Side-chain swaps in a minibinder for an AAA+ ATPase domain

The target is an AAA+ ATPase domain-containing protein from a marine sediment metagenome.

Target sequence: MSGDPLVPPRFRDATFATFDLKRNPKMESAYKSAVAMVQGKLDLLFLYGPPGLGKTHLACAVVNGSGNRALFWEVPEFLAWLRLFFSKEMGAEQVEQIVGRYTSDTFLLVLDDLGAHNPTAWAEEQLYRILNGRYNNGAATLITANVDIERIDPRIRSRFRSGKVICEGVDLR

Starting binder sequence: DEADELYEAFSEIREVREENRAAALRAIRFLRLTADDYSPAGQRMIRKLSEAIRSGDPELFERLRR

The two are predicted to dock like this:
Amino acid sequence: MSGDPLVPPRFRDATFATFDLKRNPKMESAYKSAVAMVQGKLDLLFLYGPPGLGKTHLACAVVNGSGNRALFWEVPEFLAWLRLFFSKEMGAEQVEQIVGRYTSDTFLLVLDDLGAHNPTAWAEEQLYRILNGRYNNGAATLITANVDIERIDPRIRSRFRSGKVICEGVDLR
Amino acid sequence: DEADELYEAFSEIREVREENRAAALRAIRFLRLTADDYSPAGQRMIRKLSEAIRSGDPELFERLRR
Repeated sequence: MSGDPLVPPRFRDATFATFDLKRNPKMESAYKSAVAMVQGKLDLLFLYGPPGLGKTHLACAVVNGSGNRALFWEVPEFLAWLRLFFSKEMGAEQVEQIVGRYTSDTFLLVLDDLGAHNPTAWAEEQLYRILNGRYNNGAATLITANVDIERIDPRIRSRFRSGKVICEGVDLR
Repeated sequence: DEADELYEAFSEIREVREENRAAALRAIRFLRLTADDYSPAGQRMIRKLSEAIRSGDPELFERLRR
């Protein structure tokens, strides 16, 4: 076990080989897209649908398969950490630099559970800035969300249409 | 100073040592992934923060305050 947790402990051994496609046959397109992302053949993948489809397993398999050039965050925890960097002790230029660096195309970013966070104006603006920048830079990005897609900022939803979007409607909440 | 700002960002989350260590490691992982965008002093601080947080030794973290 590494001392650097790449993914949540429940998913530390999540791989494509351990994903049970037999139990989730409608996730075949998502599975193949996640593999393509690890292979560098896909830059933007959005997986949405009800809980229990294995979206987070595939997201973590992508992180585990990408080696040391991937970063995983649950969205609520990500936003909590951004707030700390945006404390009044940091200058505005340093804050802009941190946000800008999150748009880098040199690493794969996984944002898990988009829409689970408190939808403040600040949170939506930071998510939009990062996701829009990554889209514009062709930076590899995987996003997972539940079926409440109408709760996602419309500007962020617009970027989803430009990438690979997979909706699985079999296992409804 | 870039290095001082990096240290101060983590000093606001002192409870990150034992109970929030996983989140701190993800934050420092981001800094390591983007380290080439920092000054040499910033890169040195990123390495020192990474060592301190990975070790789980709060005294190693506090010694970086200088």

Every structure and binding effect here is computed, and none has been measured.

1. According to the structural model, swapping the binder's leucine 25 to phenylalanine, arginine 29 to valine and arginine 32 to threonine greatly decreases binding. In the starting design, our current lead, these helix 2 residues meet the target as follows: Leu25 rests on Pro5, Arg32 pairs with Asp4, and Arg29 hydrogen-bonds to the backbone of Gly67, Asn68 and Ala70. The variant has no reliable placement. Losing the arginines' polar contacts may explain that, but we cannot single out one swap.

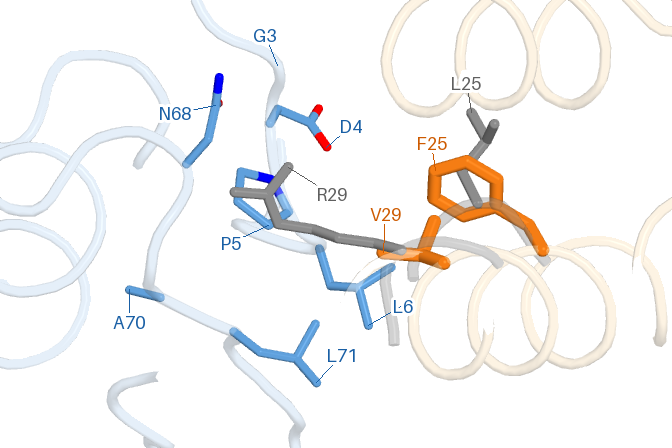
Arginine 29 to valine and leucine 25 to phenylalanine, with old side chains gray, new ones orange and target residues, including Pro5, Asn68 and Ala70, blue. Only one of the repeated predictions is pictured each time, with dashes for its possible hydrogen bonds; the text follows the consensus of the predictions, so the two can differ.

2. With leucine 33 to asparagine, predicted binding comes out far weaker than for the current lead. Leu33, on helix 2, lies against the target's Arg69 and Phe107, and its backbone hydrogen-bonds to Arg69. With asparagine, the model cannot settle on a complex. A small polar amide is probably a poor substitute for hydrocarbon beside that ring.

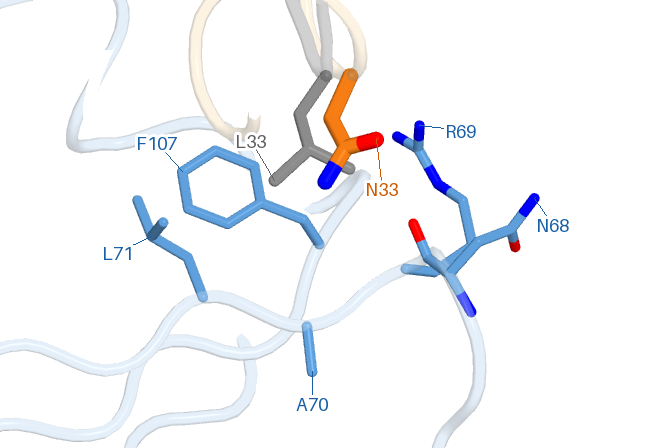
Leucine 33 to asparagine, laid onto the earlier pose near the target's Arg69 and Phe107.

3. The variant with phenylalanine 10 to tryptophan, leucine 25 to phenylalanine and arginine 29 to asparagine is predicted to be a worse binder than the current lead. On helix 1, Phe10 touches the target's Trp81 and Phe85, whereas tryptophan finds no lasting partner. Phe25 keeps the contact with target Pro5. Asn29, presumably too short, gives up arginine's hydrogen bonds to the target backbone. Either loss could matter.

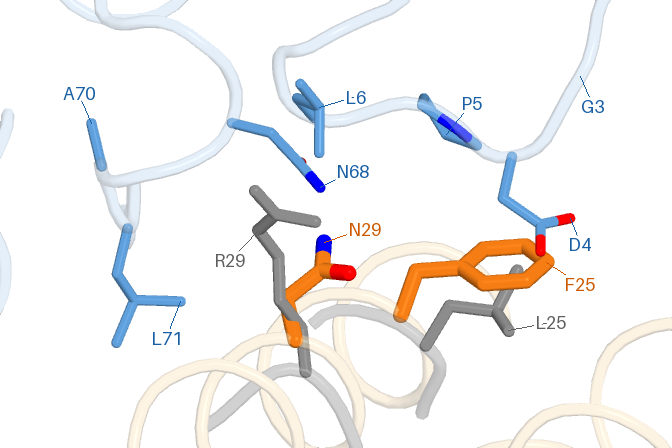
Arginine 29 to asparagine and leucine 25 to phenylalanine, near the target's Pro5, Leu6 and Asn68.

4. On this prediction, leucine 33 to tyrosine would make binding much weaker. Again, leucine's fit against the target's Arg69 and Phe107 gives way to an uncertain pose. Since both a small amide and a large ring fare badly, I infer that the site needs leucine's shape as well as its nonpolar character.

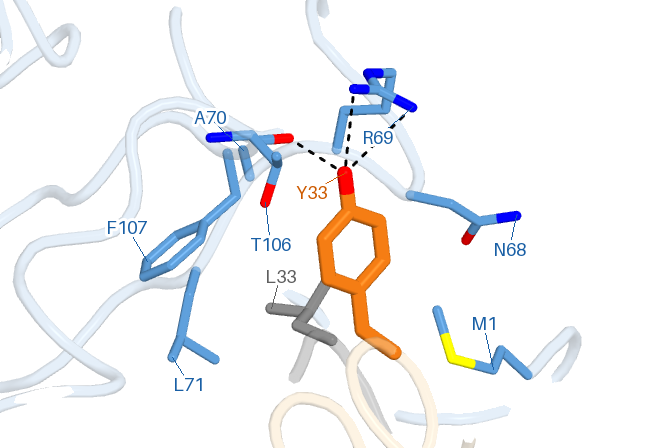
Leucine 33 to tyrosine, beside the target's Arg69, Leu71 and Phe107.

5. With glutamate 5 to leucine, glutamate 12 to glycine and alanine 27 to glutamate, the computed affinity is lower than the current lead's. Leu5 still touches the target's Gln94 but cannot keep glutamate's hydrogen bond. Position 12 makes little contact either way, though glycine may loosen helix 1. On helix 2, Glu27 gains hydrogen bonds to the target's Trp81 and Tyr102 while leaving Trp73. Placing a charge among aromatic rings may cost more than those bonds repay.

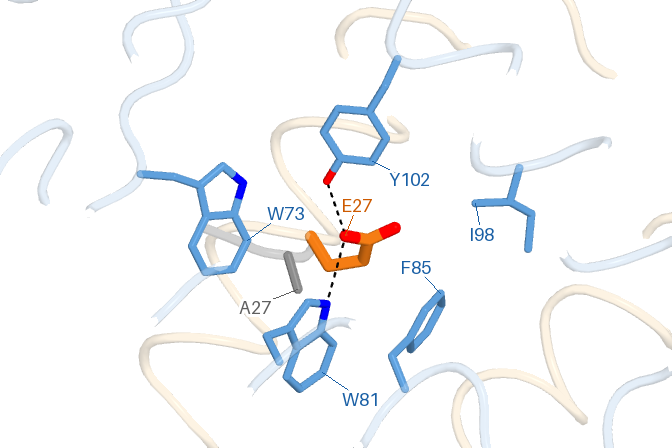
Alanine 27 to glutamate, among the target's Trp73, Trp81, Phe85 and Tyr102.

6. In the modelled complex, glutamate 8 to leucine, alanine 9 to glutamine and glutamate 12 to proline together enhance affinity. Neither of these helix 1 glutamates has much hold on the target. Now the pose shifts: Leu8 meets the target's Phe85, Met90 and Ile98, Pro12 covers Trp81, Leu84 and Phe85, and Gln9 reaches Ile98, where alanine touched Phe85. Offering hydrocarbon in place of charge to this greasy patch likely helps. This variant becomes the current lead.

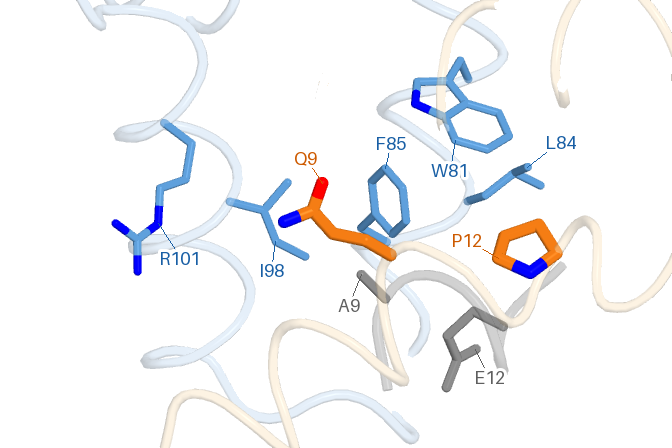
Alanine 9 to glutamine and glutamate 12 to proline near the target's Trp81, Phe85 and Ile98, with the old binder laid onto the new pose.

7. According to the model, changing leucine 8 to glutamate, its original identity, decreases binding. Leucine's contacts with the target's Phe85, Met90 and Ile98 disappear, and glutamate forms nothing stable in return. This isolates one of the previous swaps and suggests that an acidic side chain suits this patch poorly. We keep Leu8.

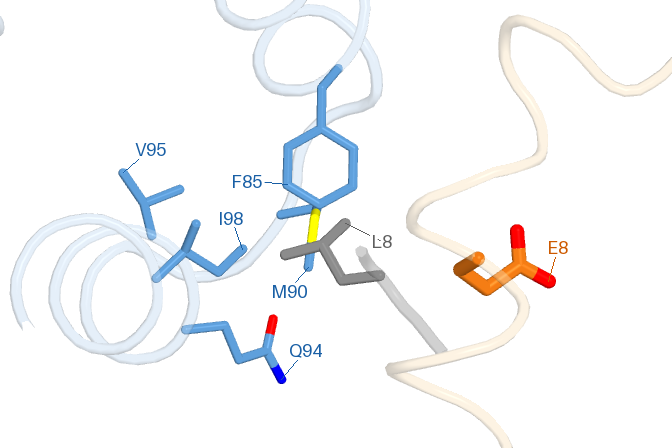
Leucine 8 to glutamate, near the target's Phe85, Met90 and Ile98.

8. With alanine 23 to phenylalanine, leucine 33 to glutamine and tyrosine 38 to tryptophan, binding is expected to be far weaker than for the current lead. There, Ala23 touches the target's Trp81, Leu33 sits on Arg69 and Phe107, and Tyr38, in a loop, hydrogen-bonds to Arg101. The variant cannot be positioned with confidence. Given the earlier swaps at 33, I suspect glutamine, but the two bulkier rings could contribute.

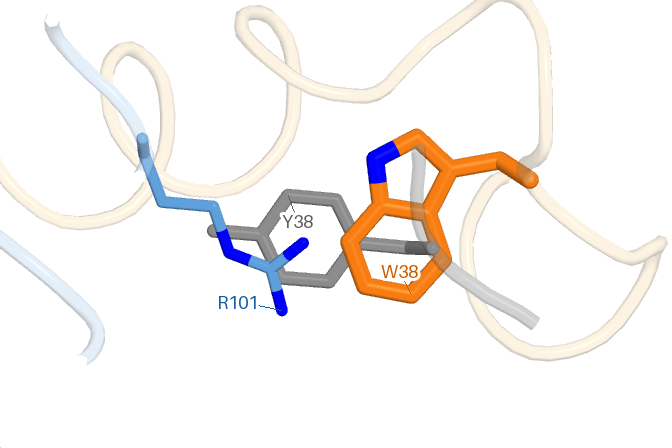
Tyrosine 38 to tryptophan, laid onto the earlier pose beside the target's Arg101.

9. The aspartate 4 to arginine variant is, by prediction, a worse binder than the current lead. The binder's Asp4, early in helix 1, only grazes the target's Gln94, and arginine holds no contact. Farther away, the binder's Arg29 loses a salt bridge to the target's own Asp4, though other contacts appear. The local contacts do not explain this result.

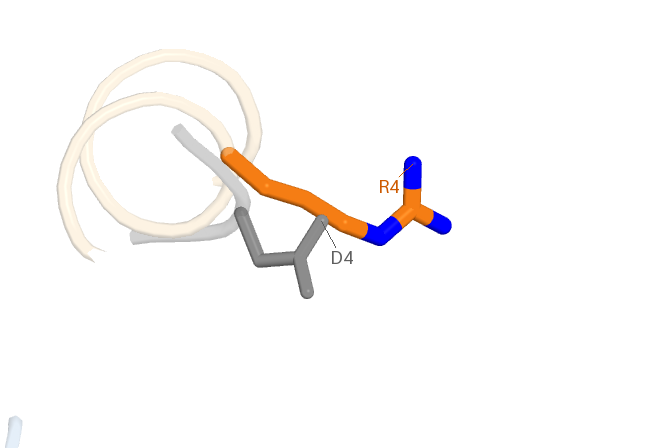
Aspartate 4 to arginine, with the old binder laid onto the new pose and no target residue near enough to draw.

10. On this prediction, isoleucine 13 to phenylalanine, arginine 26 to phenylalanine and alanine 27 to methionine would make binding much weaker. Phe13 and Met27 stay on the target's Trp81, and Met27 adds Trp73. Phe26 still lies along the target's Phe72 and Trp73, but loses arginine's salt bridge to Glu74 and hydrogen bonds to the Leu6 and Phe72 backbone. The pose shifts. Losing that polar anchor is a plausible cause, as is the added bulk.

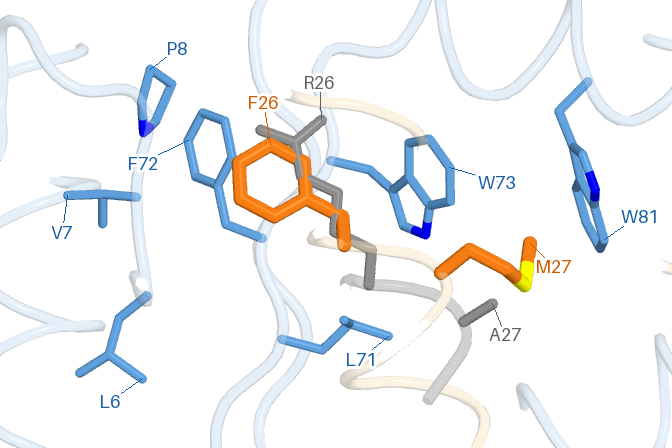
Arginine 26 to phenylalanine and alanine 27 to methionine, near the target's Phe72, Trp73 and Trp81.

11. With proline 12 to methionine, the predicted affinity is higher than the current lead's. Methionine keeps proline's contacts with the target's Trp81, Leu84 and Phe85 and extends to Lys88. Nearby, the binder's Glu15 gains a salt bridge to Lys88, and its Val16 meets Trp81. A long, flexible, nonpolar side chain probably covers this patch better, and it restores the backbone NH that a helix normally uses. We carry this variant forward as the current lead.

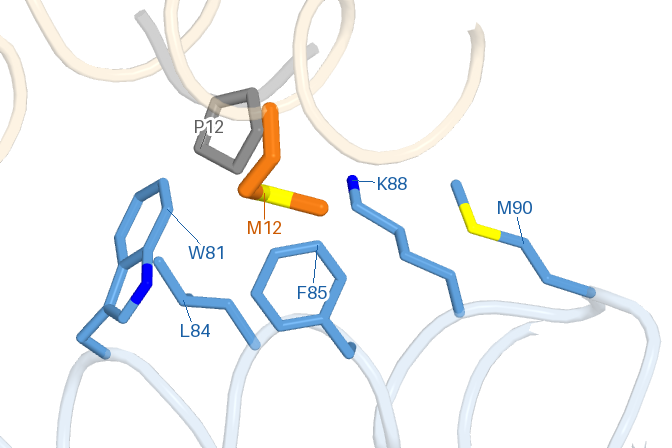
Proline 12 to methionine, against the target's Trp81, Leu84, Phe85 and Lys88.

12. For the computed complex, glutamate 5 to aspartate is an affinity-reducing swap. In the current lead, Glu5 lies against the target's Gln97, Ile98 and Arg101, forming a salt bridge with the arginine. Aspartate merely brushes Gln97, and the binder's Leu8 also loses Phe85 and Ile98. The charge is unchanged, so reach seems to be what matters.

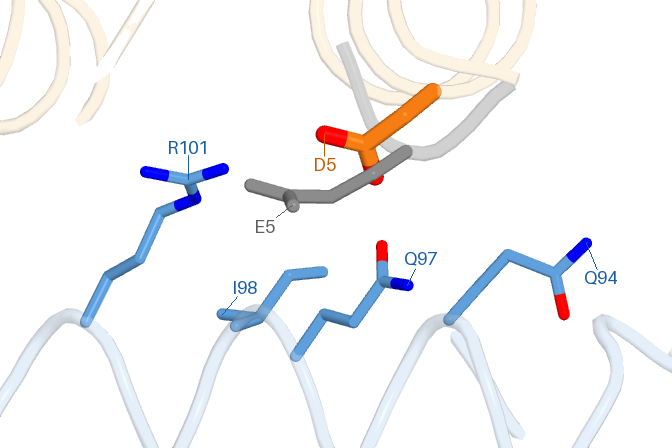
Glutamate 5 to aspartate, near the target's Gln97, Ile98 and Arg101.

13. According to the structural model, alanine 23 to glutamine decreases binding. Ala23 now touches the target's Trp73. Glutamine keeps that contact, adds Trp81 and hydrogen-bonds to the Glu77 backbone. But farther along helix 2, the binder's Leu33 and Asp37 lose hydrogen bonds to the target's Thr106 and Ser104. Perhaps the larger side chain nudges the helix out of place.

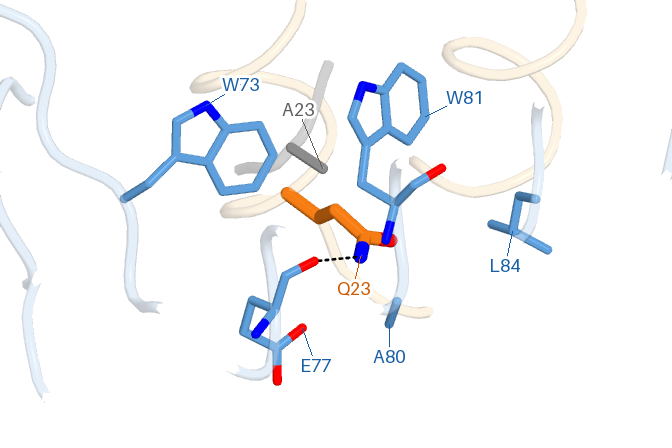
Alanine 23 to glutamine, beside the target's Trp73, Glu77 and Trp81.

14. With glutamate 2 to proline, modelled binding comes out weaker than for the current lead. At the start of helix 1, Glu2 only skims the target's Arg101, and proline skims Gln97 and Arg101. Such faint contacts offer no clear explanation.

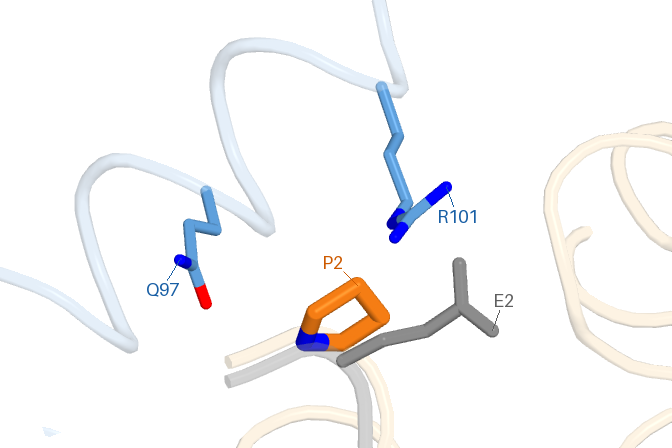
Glutamate 2 to proline, near the target's Gln97 and Arg101.

15. The variant with aspartate 4 to arginine, glutamate 5 to aspartate and arginine 21 to proline is a worse predicted binder than the current lead. Arg4 loses aspartate's contact with the target's Gln94. Asp5 hydrogen-bonds there instead, abandoning Arg101, and the binder's Leu8 leaves its patch. Position 21 has no regular contact either way, though proline may strain helix 2. The result resembles that of Asp5 alone.

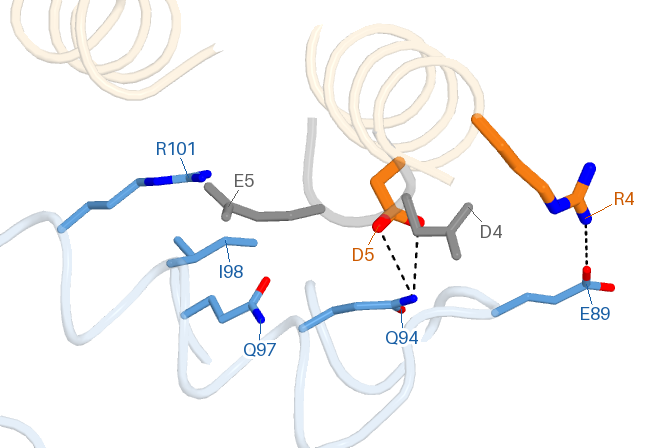
Glutamate 5 to aspartate and aspartate 4 to arginine, near the target's Gln94, Gln97 and Arg101.

16. On this prediction, aspartate 4 to arginine alone, now in the Met12 design, would make binding essentially no different. Both side chains rest on the target's Gln94. The same swap was unfavorable with Pro12, so its effect apparently depends on the surrounding design. The current lead keeps Asp4.

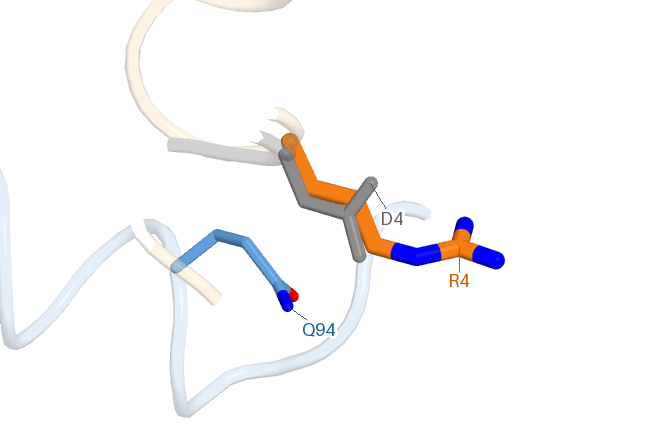
Aspartate 4 to arginine, beside the target's Gln94.

17. With leucine 8 to alanine, the computed affinity is about the same as the current lead's. Alanine retains the target's Met90 but no longer reaches Phe85 or Ile98. So leucine's bulk looks dispensable, at least with Met12 present, and glutamate's earlier penalty may reflect its negative charge. Leu8 stays.

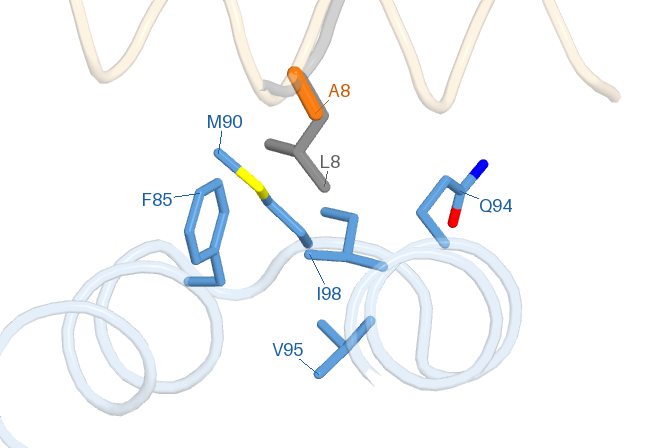
Leucine 8 to alanine, near the target's Phe85, Met90 and Ile98.

18. In the modelled complex, leucine 8 to lysine, glutamate 15 to glutamine and leucine 25 to isoleucine are together roughly affinity-neutral. Lys8 keeps the target's Met90 and hydrogen-bonds to the Glu89 backbone, but leaves Phe85 and Ile98. Gln15 loses the salt bridge to target Lys88, while Ile25 settles on the target's Asp4 and Pro5, where leucine made little contact. Gains and losses may cancel, and the current lead stands.

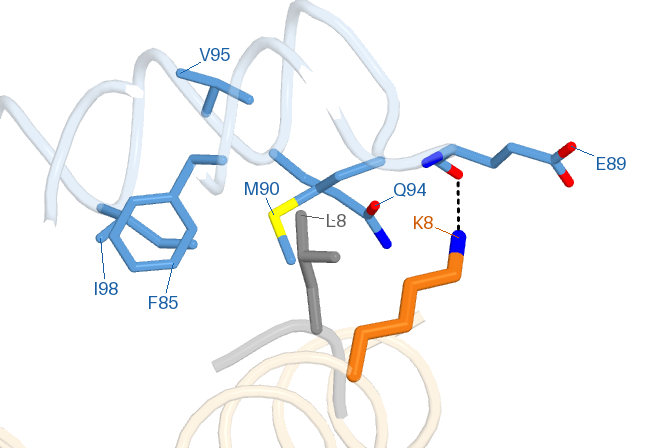
Leucine 8 to lysine, near the target's Phe85, Glu89 and Met90.

The best design overall is variant 11, which differs from the start by glutamate 8 to leucine, alanine 9 to glutamine and glutamate 12 to methionine. It is predicted to bind far better than the starting design, with a confidently modelled interface.

Final binder sequence: DEADELYLQFSMIREVREENRAAALRAIRFLRLTADDYSPAGQRMIRKLSEAIRSGDPELFERLRR

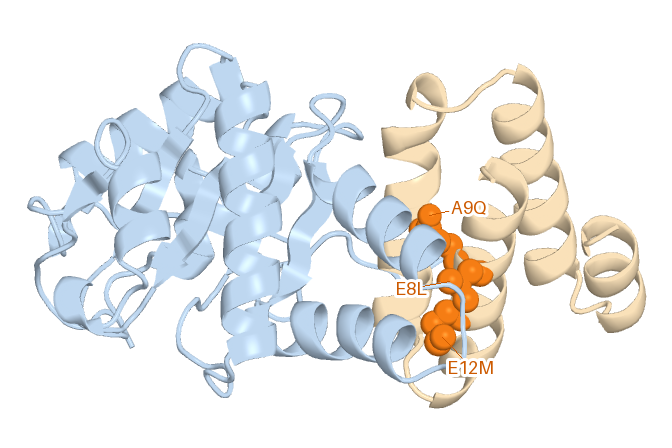
The whole final complex, with the target pale blue, the binder pale orange and the side chains that differ from the start as orange spheres.

So what does this target want? On the binder's helix 1, the predictions favor nonpolar cover for the target's Trp81, Leu84 and Phe85, with methionine the best choice tried at 12. Position 8 accepts leucine or alanine, and lysine alongside other swaps, but disfavors glutamate. Position 5 prefers glutamate, long enough to reach the target's Arg101. Gln9 is never tested alone.

On helix 2, the predictions favor leucine at 33, against the target's Arg69 and Phe107, and small side chains at 23 and 27, beside its tryptophans. They also favor arginines at 26 and 29, which bond to the target's backbone, with Arg26 also pairing with its Glu74. The evidence for 26, 27 and 29 comes only from combined swaps. The binder's Phe30 and Tyr38 complete this face against the target's Arg101.

The predictions advise against polar or bulky replacements for Leu33, a shorter acid at 5, proline at 2, and added bulk that wins local contacts while disturbing those elsewhere.